User: What surface does this 85-residue minibinder cover on its target, a cupin domain-containing protein from Halobacteria?

Target: MPRDYDRSAVPSVYDLASVEPYRSEPGFEQVVFRGIDQMIGFSRIGPEKVDGEPHTHPYEQMNMLVEGRLDFLVDGERVELEPYDTLAIPPEVPHTSRALEDETATLLAFWPLREDRLDGTAYQREFPEL

Starting binder: MRLLYEKRVADDLAVQIREDDDGYLFLAVKYEHDGETYDFLFSARDADAAELEELADEVAEAGTPRSNVRRLFRENGIAFEDLNI

The predicted pose of the binder on its target:
Amino acid sequence: MPRDYDRSAVPSVYDLASVEPYRSEPGFEQVVFRGIDQMIGFSRIGPEKVDGEPHTHPYEQMNMLVEGRLDFLVDGERVELEPYDTLAIPPEVPHTSRALEDETATLLAFWPLREDRLDGTAYQREFPEL
Amino acid sequence: MRLLYEKRVADDLAVQIREDDDGYLFLAVKYEHDGETYDFLFSARDADAAELEELADEVAEAGTPRSNVRRLFRENGIAFEDLNI
């Protein structure tokens, strides 16, 4: 079912730099922009970030690298990304990532909106005024 | 989020149960590394706070690496997700 939304409240510009990032481990920071149907993760991935145990989730994750170099392990296969490379990870496919080089990578990740995990992320709490 | 339960493992390491404004429950491992504070969270579904508090005690006793936390969720039959890339 399509989500209902208030069209008068929606298209706004928001500066995610105002959000204090979520930091789960050395070399990983993330802020989330929550929309109505989607979430965008803006992640900074530094050289301290090594592979963790691969994880899964019941929804697609789409990725675009913006800056730096990043290496994904997807279903046991290494996939290196350069800026503007994209990678779609289907539901339930195991994945993890690590930085390449001594440079921080900047990754956009896209997921469906998940209200049941949203407060576990660092996301904007207000929509800007139109 | 509000803190419902905390099991402190060391001065720089704790396992917590938190609740968000919508009533969803999370297990968090909060720790320090090189003077910085980090935490990683697992959302839990179909478990109540008491079940998660028991899980937090098991995690504190057994150890807090993500793989160990995931294993303990599975062994207790509690559905979960974590926020990773």

Advisor: It covers several strands, neighboring loops and a short helix. Every structure and binding outcome discussed here is computed rather than measured. Each candidate carries a swap in the binder and is compared with the parent, the best design so far.

User: What does Tyr31Leu do?

Advisor: Tyr31, in the binder's third strand, hydrogen-bonds to the backbone of target Ser24. The swap is expected to hurt, so tyrosine stays. Leucine cannot be placed reliably, but its lack of a hydroxyl may explain the loss.

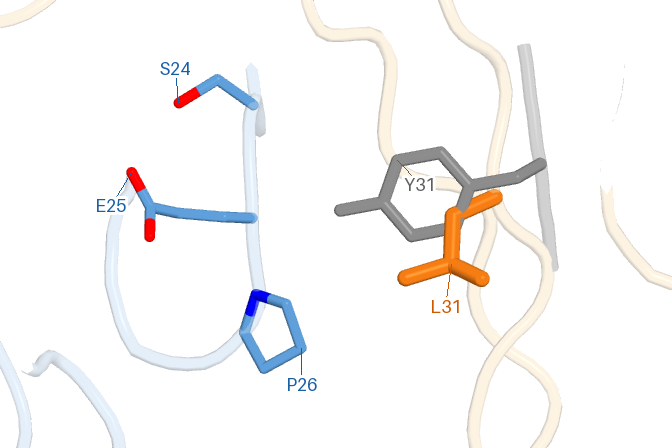
Tyr31Leu, with the old side chain gray, the new one orange, and target Ser24, Glu25 and Pro26 blue. Only one of the repeated predictions is pictured each time, with dashes for its possible hydrogen bonds; some don't hold up in repeat predictions, and the text doesn't count them.

User: And Asp20Ser, in the second strand?

Advisor: Asp20 rests against another acid, target Asp119. Serine is predicted to boost binding, and this candidate becomes the parent. It hydrogen-bonds to Asp119, probably turning repulsion into attraction.

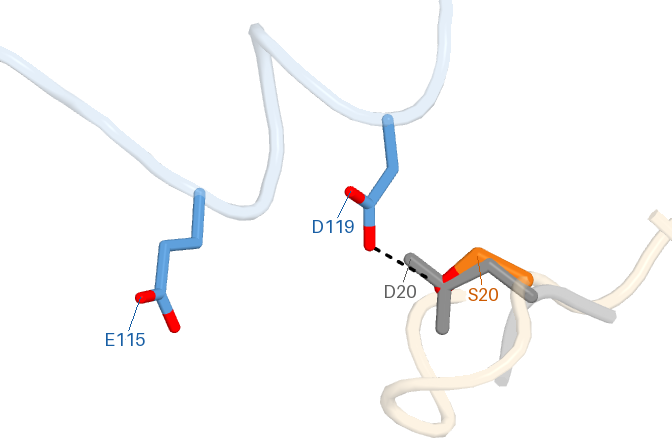
Asp20Ser beside target Glu115 and Asp119.

User: How does Tyr38Ile fare?

Advisor: Tyr38, in the fourth strand, lies across target Arg23, Ser24, Glu25 and Pro26. The candidate scores below the parent. Isoleucine misses Pro26, and binder Tyr31 loses its hydrogen bond, suggesting that the ring's reach supports this whole patch.

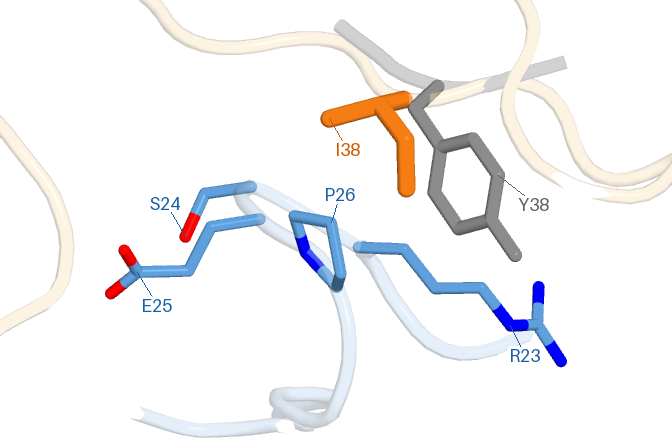
Tyr38Ile with target Arg23 through Pro26.

User: What about Asp22Arg?

Advisor: This binder loop aspartate sits near the like charges of target Glu115 and Asp119. The swap is predicted to be beneficial and is carried forward. Arginine forms salt bridges with both acids, which apparently outweighs its proximity to target Arg34.

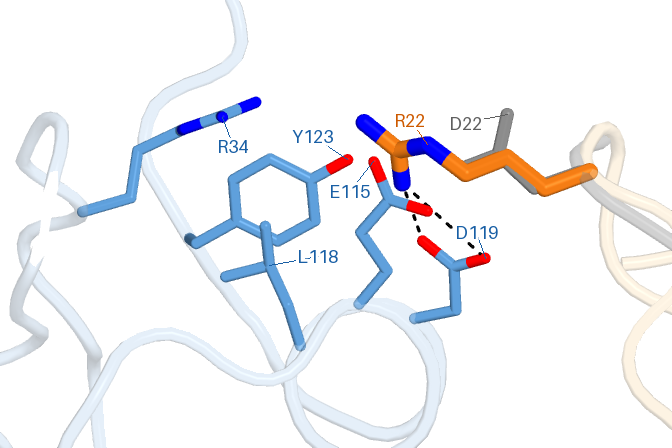
Asp22Arg among target Arg34, Glu115 and Asp119.

User: What happens with Phe26Asp?

Advisor: Phe26, in the third strand, leans on Asp119 and Gly120 of the target helix. Aspartate is predicted to diminish binding. It finds no lasting contact, and binder Tyr24 slips off target Glu115. A ring probably covers the flat surface at glycine better than a small acid does.

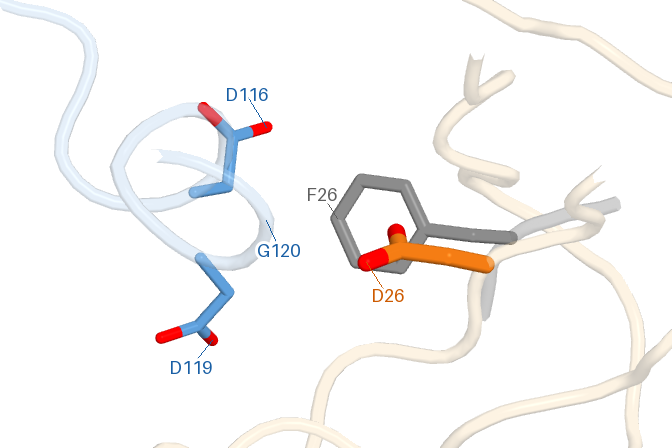
Phe26Asp near target Asp116, Asp119 and Gly120.

User: And Tyr24Arg, on the same strand?

Advisor: Binder Tyr24 lies against target Glu115 and Asp116, hydrogen-bonding to the former. This candidate is predicted to bind far worse. Arginine leaves Glu115 and pairs with target Asp119, while binder Arg22 loses its own bridge there. The two arginines may compete for one acid.

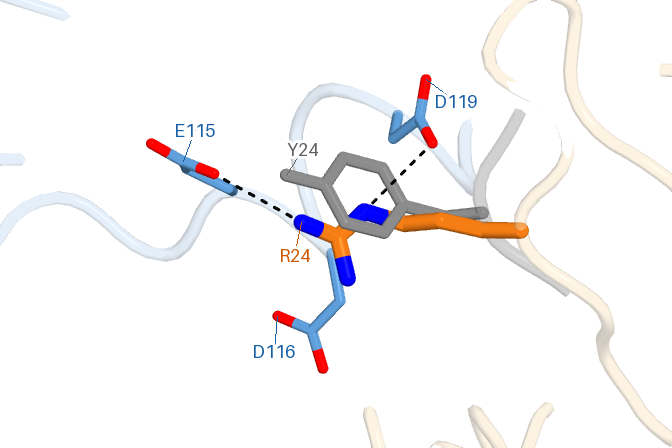
Tyr24Arg with target Glu115, Asp116 and Asp119.

User: How about Tyr38Asp?

Advisor: The parent's tyrosine spans target Arg23 through Pro26. Replacing it is predicted to be deleterious. Aspartate only grazes Arg23, and binder Tyr31 and His33 lose contacts with target Ser24 and Pro26. As with isoleucine, losing the broad ring seems to loosen its neighbors.

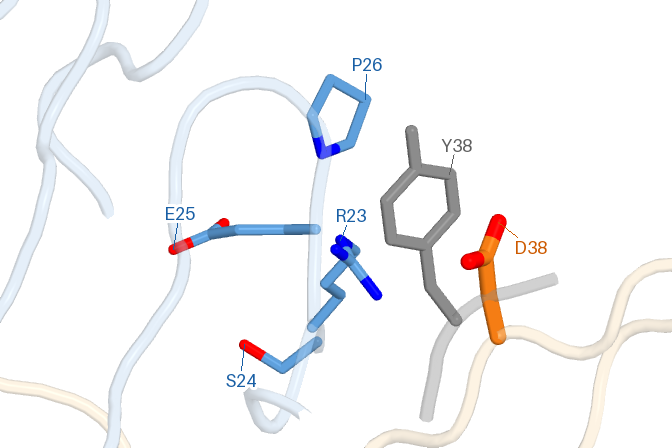
Tyr38Asp alongside target Arg23 through Pro26.

User: What does Phe40Lys do?

Advisor: Phe40, in the fourth strand, just brushes target Tyr22 and Ser24. The candidate scores far above the parent and replaces it. Lysine forms a salt bridge with target Asp51, as does binder Arg70, and the backbone of binder Leu41 gains a hydrogen bond to target Tyr22. Trading an underused ring for a complementary charge plausibly helps, though the surrounding adjustments may matter too.

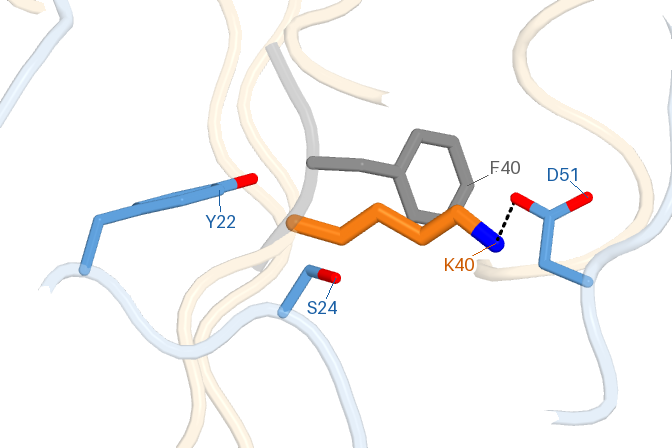
Phe40Lys with target Tyr22, Ser24 and Asp51.

User: And next door, Asp39Glu?

Advisor: Asp39 hydrogen-bonds through its backbone to target Tyr22 and Arg23. The swap is predicted to be neutral and is not kept. Glutamate makes the same bonds, which likely depend little on side-chain length.

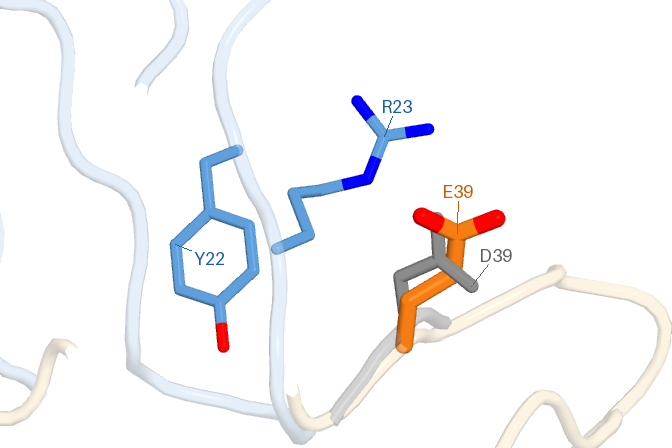
Asp39Glu beside target Tyr22 and Arg23.

User: How does Arg22Ile compare?

Advisor: In this parent, binder Arg22 forms salt bridges with target Glu115, Asp119 and Glu129. Isoleucine is expected to hurt. It still touches the first two but cannot pair with their charges, so filling the space appears insufficient.

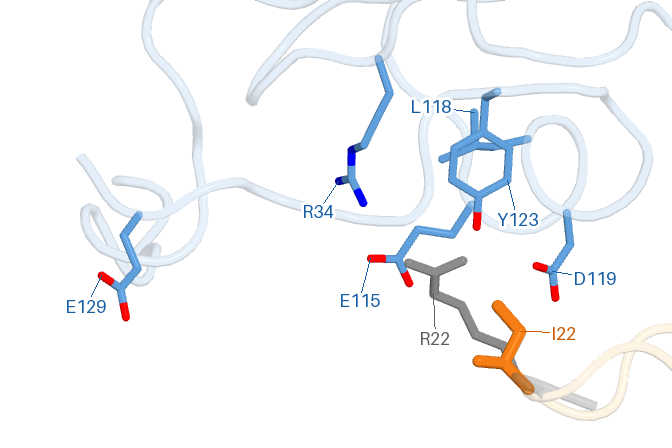
Arg22Ile among target Glu115, Asp119 and Glu129.

User: What about Arg22Ser?

Advisor: This replaces the same arginine, with its three bridges. The candidate is predicted to bind worse, so arginine stays. Serine hydrogen-bonds to target Asp119, presumably a poor substitute for a positive charge amid several acids.

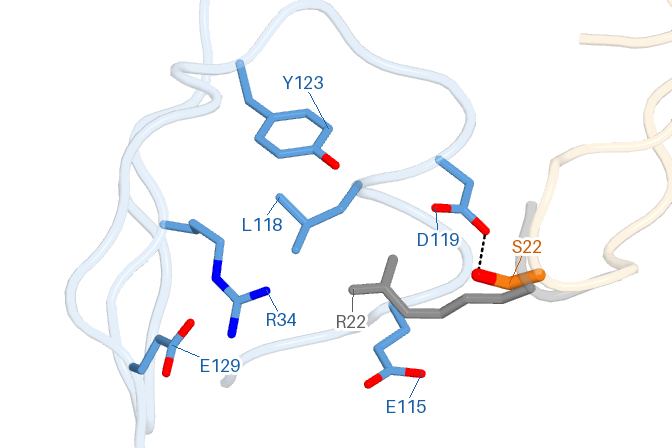
Arg22Ser with target Glu115, Asp119 and Glu129.

User: And Ser20Lys?

Advisor: Binder Ser20 sits against target Asp119 and hydrogen-bonds to it. Lysine is predicted to diminish binding sharply. It bonds to the backbone of Asp119 but approaches the positive target Arg125, while binder Arg22 loses its close fit against Glu115 and Asp119. This position seems to suit a small, uncharged residue.

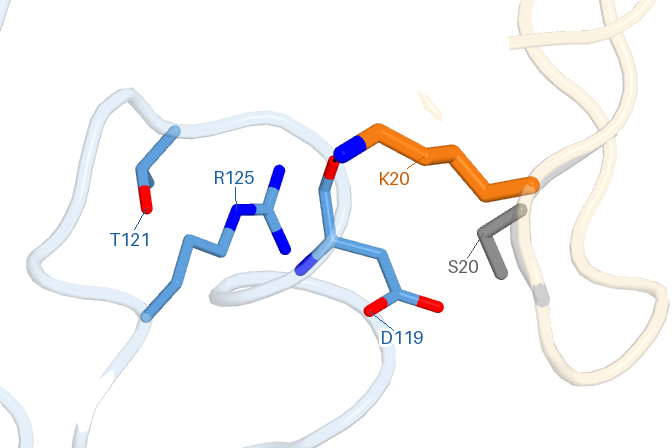
Ser20Lys near target Asp119, Thr121 and Arg125.

User: What happens with Asn84Trp?

Advisor: Asn84, in the binder's tail, hydrogen-bonds to the backbone of target Asp51 and uses its own backbone to engage target His55 and Arg117. The candidate scores below the parent. Tryptophan instead settles against target Tyr22, Ser24 and Phe28, and binder Leu83 and Ile85 lose some contacts. Its bulk probably displaces the tail.

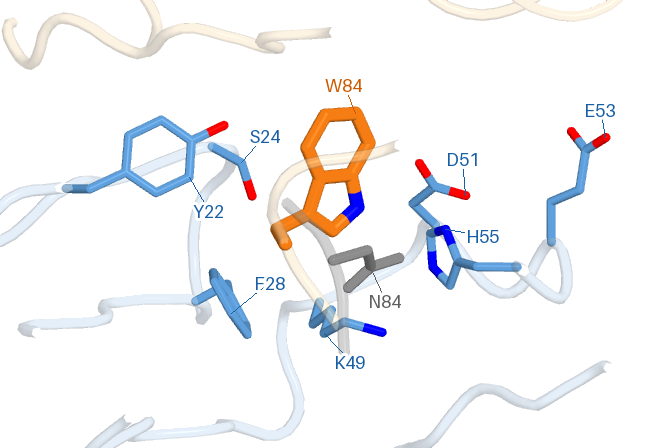
Asn84Trp with target Tyr22, Ser24, Phe28, Asp51 and His55.

User: How does Tyr24His fare?

Advisor: Binder Tyr24 now touches target Glu115, Asp116 and Asp119. Histidine is expected to make little difference, and tyrosine remains. The new ring still meets Glu115 and Asp116 and hydrogen-bonds to Asp119, so a smaller aromatic seems adequate.

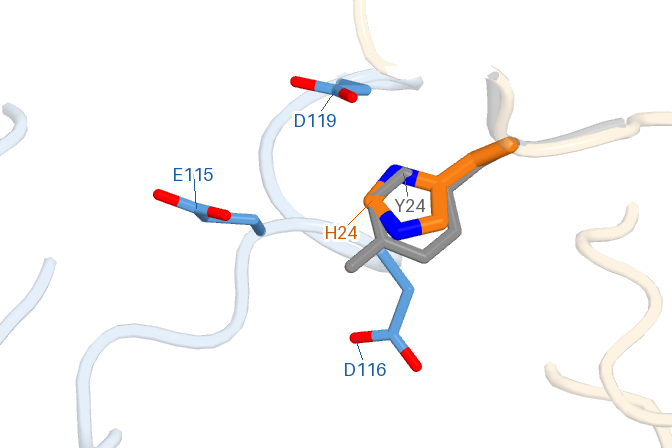
Tyr24His beside target Glu115, Asp116 and Asp119.

User: And Leu41Phe?

Advisor: Leu41, in the fourth strand, contacts target Tyr22 and Gly120, with a backbone hydrogen bond to the tyrosine. The candidate scores about level with the parent, which stays. Phenylalanine preserves these contacts, suggesting room for either hydrophobic side chain.

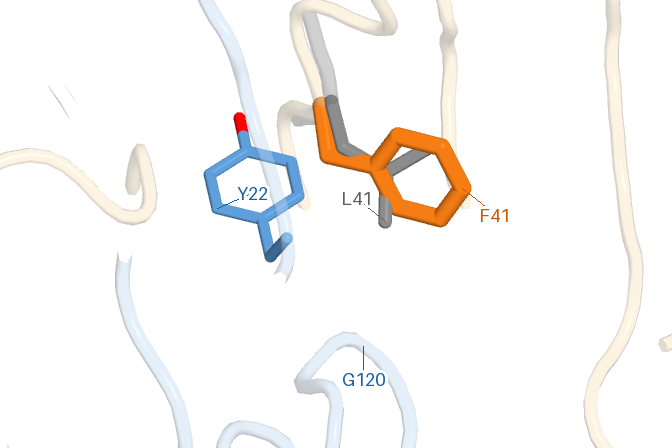
Leu41Phe with target Tyr22 and Gly120.

User: What does Tyr24Lys do?

Advisor: It removes the ring lying on target Glu115, Asp116 and Asp119. The swap is predicted to be deleterious. Lysine touches only Asp116. Both rings tried here reach Glu115, whereas lysine and arginine do not, so shape probably matters more than positive charge.

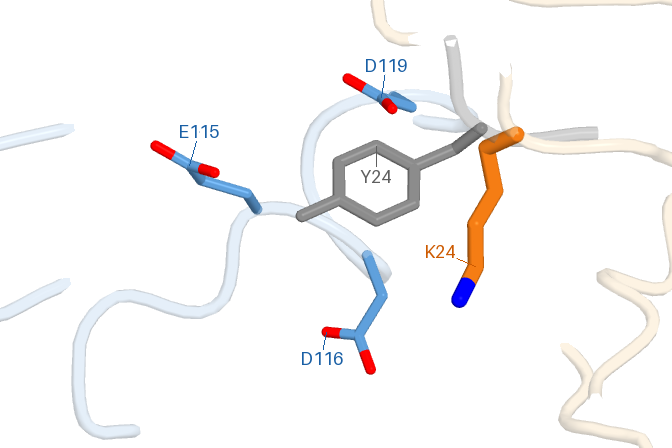
Tyr24Lys near target Glu115, Asp116 and Asp119.

User: How about Glu81Gln?

Advisor: Glu81, in the tail, touches target His57, hydrogen-bonds to target Tyr59 and forms a salt bridge with target Arg117. Glutamine is predicted to be neutral and is not adopted. It stays against His57 and bonds to the backbone of target Thr56, perhaps offsetting the lost interactions.

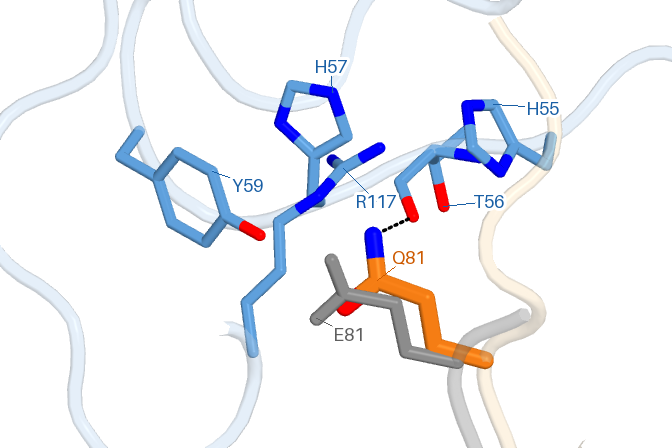
Glu81Gln among target Thr56, His57, Tyr59 and Arg117.

User: And Arg70His?

Advisor: Arg70, in the binder's second helix, pairs with target Asp51 and rests on target Glu53. The swap is expected neither to help nor to hurt, so the parent stands. Histidine lies against target Glu53 and His55, while binder Lys40 also loses its bridge to Asp51. Either the new contact compensates, or those bridges alone do not explain the benefit of Phe40Lys.

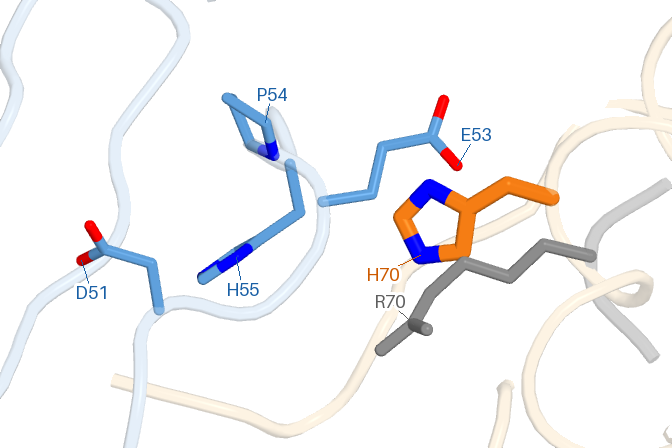
Arg70His with target Asp51, Glu53, Pro54 and His55.

User: Which design comes out best overall?

Advisor: The one combining Asp20Ser, Asp22Arg and Phe40Lys. It is predicted to bind far better than the start, with a confidently modelled interface.

Final binder: MRLLYEKRVADDLAVQIRESDRGYLFLAVKYEHDGETYDKLFSARDADAAELEELADEVAEAGTPRSNVRRLFRENGIAFEDLNI

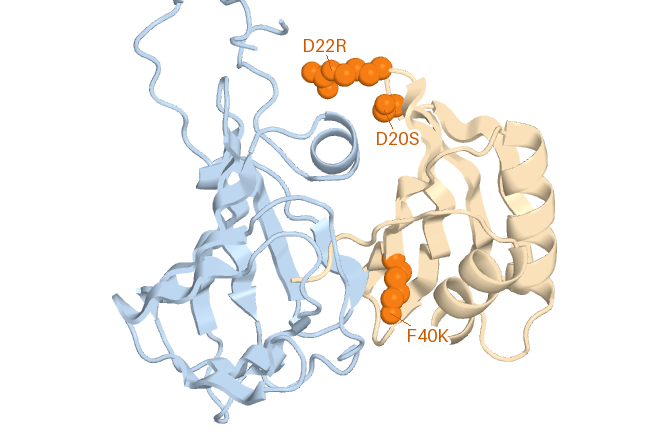
The final complex, with the target pale blue, the binder pale orange, and side chains that differ from the start as orange spheres.

User: So what does this target want from a binder?

Advisor: Facing the target's acidic helix, the predictions favor a small, neutral hydrogen-bonding residue at binder position 20, arginine at 22, and rings at 24 and 26. Along target Tyr22 through Pro26, they favor tyrosines at binder positions 31 and 38. Positions 39 and 41 supply backbone hydrogen bonds and tolerate conservative swaps. Lysine is preferred over phenylalanine at 40, near target Asp51. In the tail, compact, polar Asn84 is favored beside Ile85, which nestles among target Phe28, Ile45, Leu107 and Trp111. Binder positions 70 and 81 allow some latitude.

The predictions argue against acids at binder positions 20, 22, 26 and 38, aliphatic replacements for the tyrosines at 31 and 38, and a bulky ring at 84. They also discourage adding positive charge indiscriminately: it is expected to help at 22 and 40, but to hurt at 20 and 24, even with target acids close by.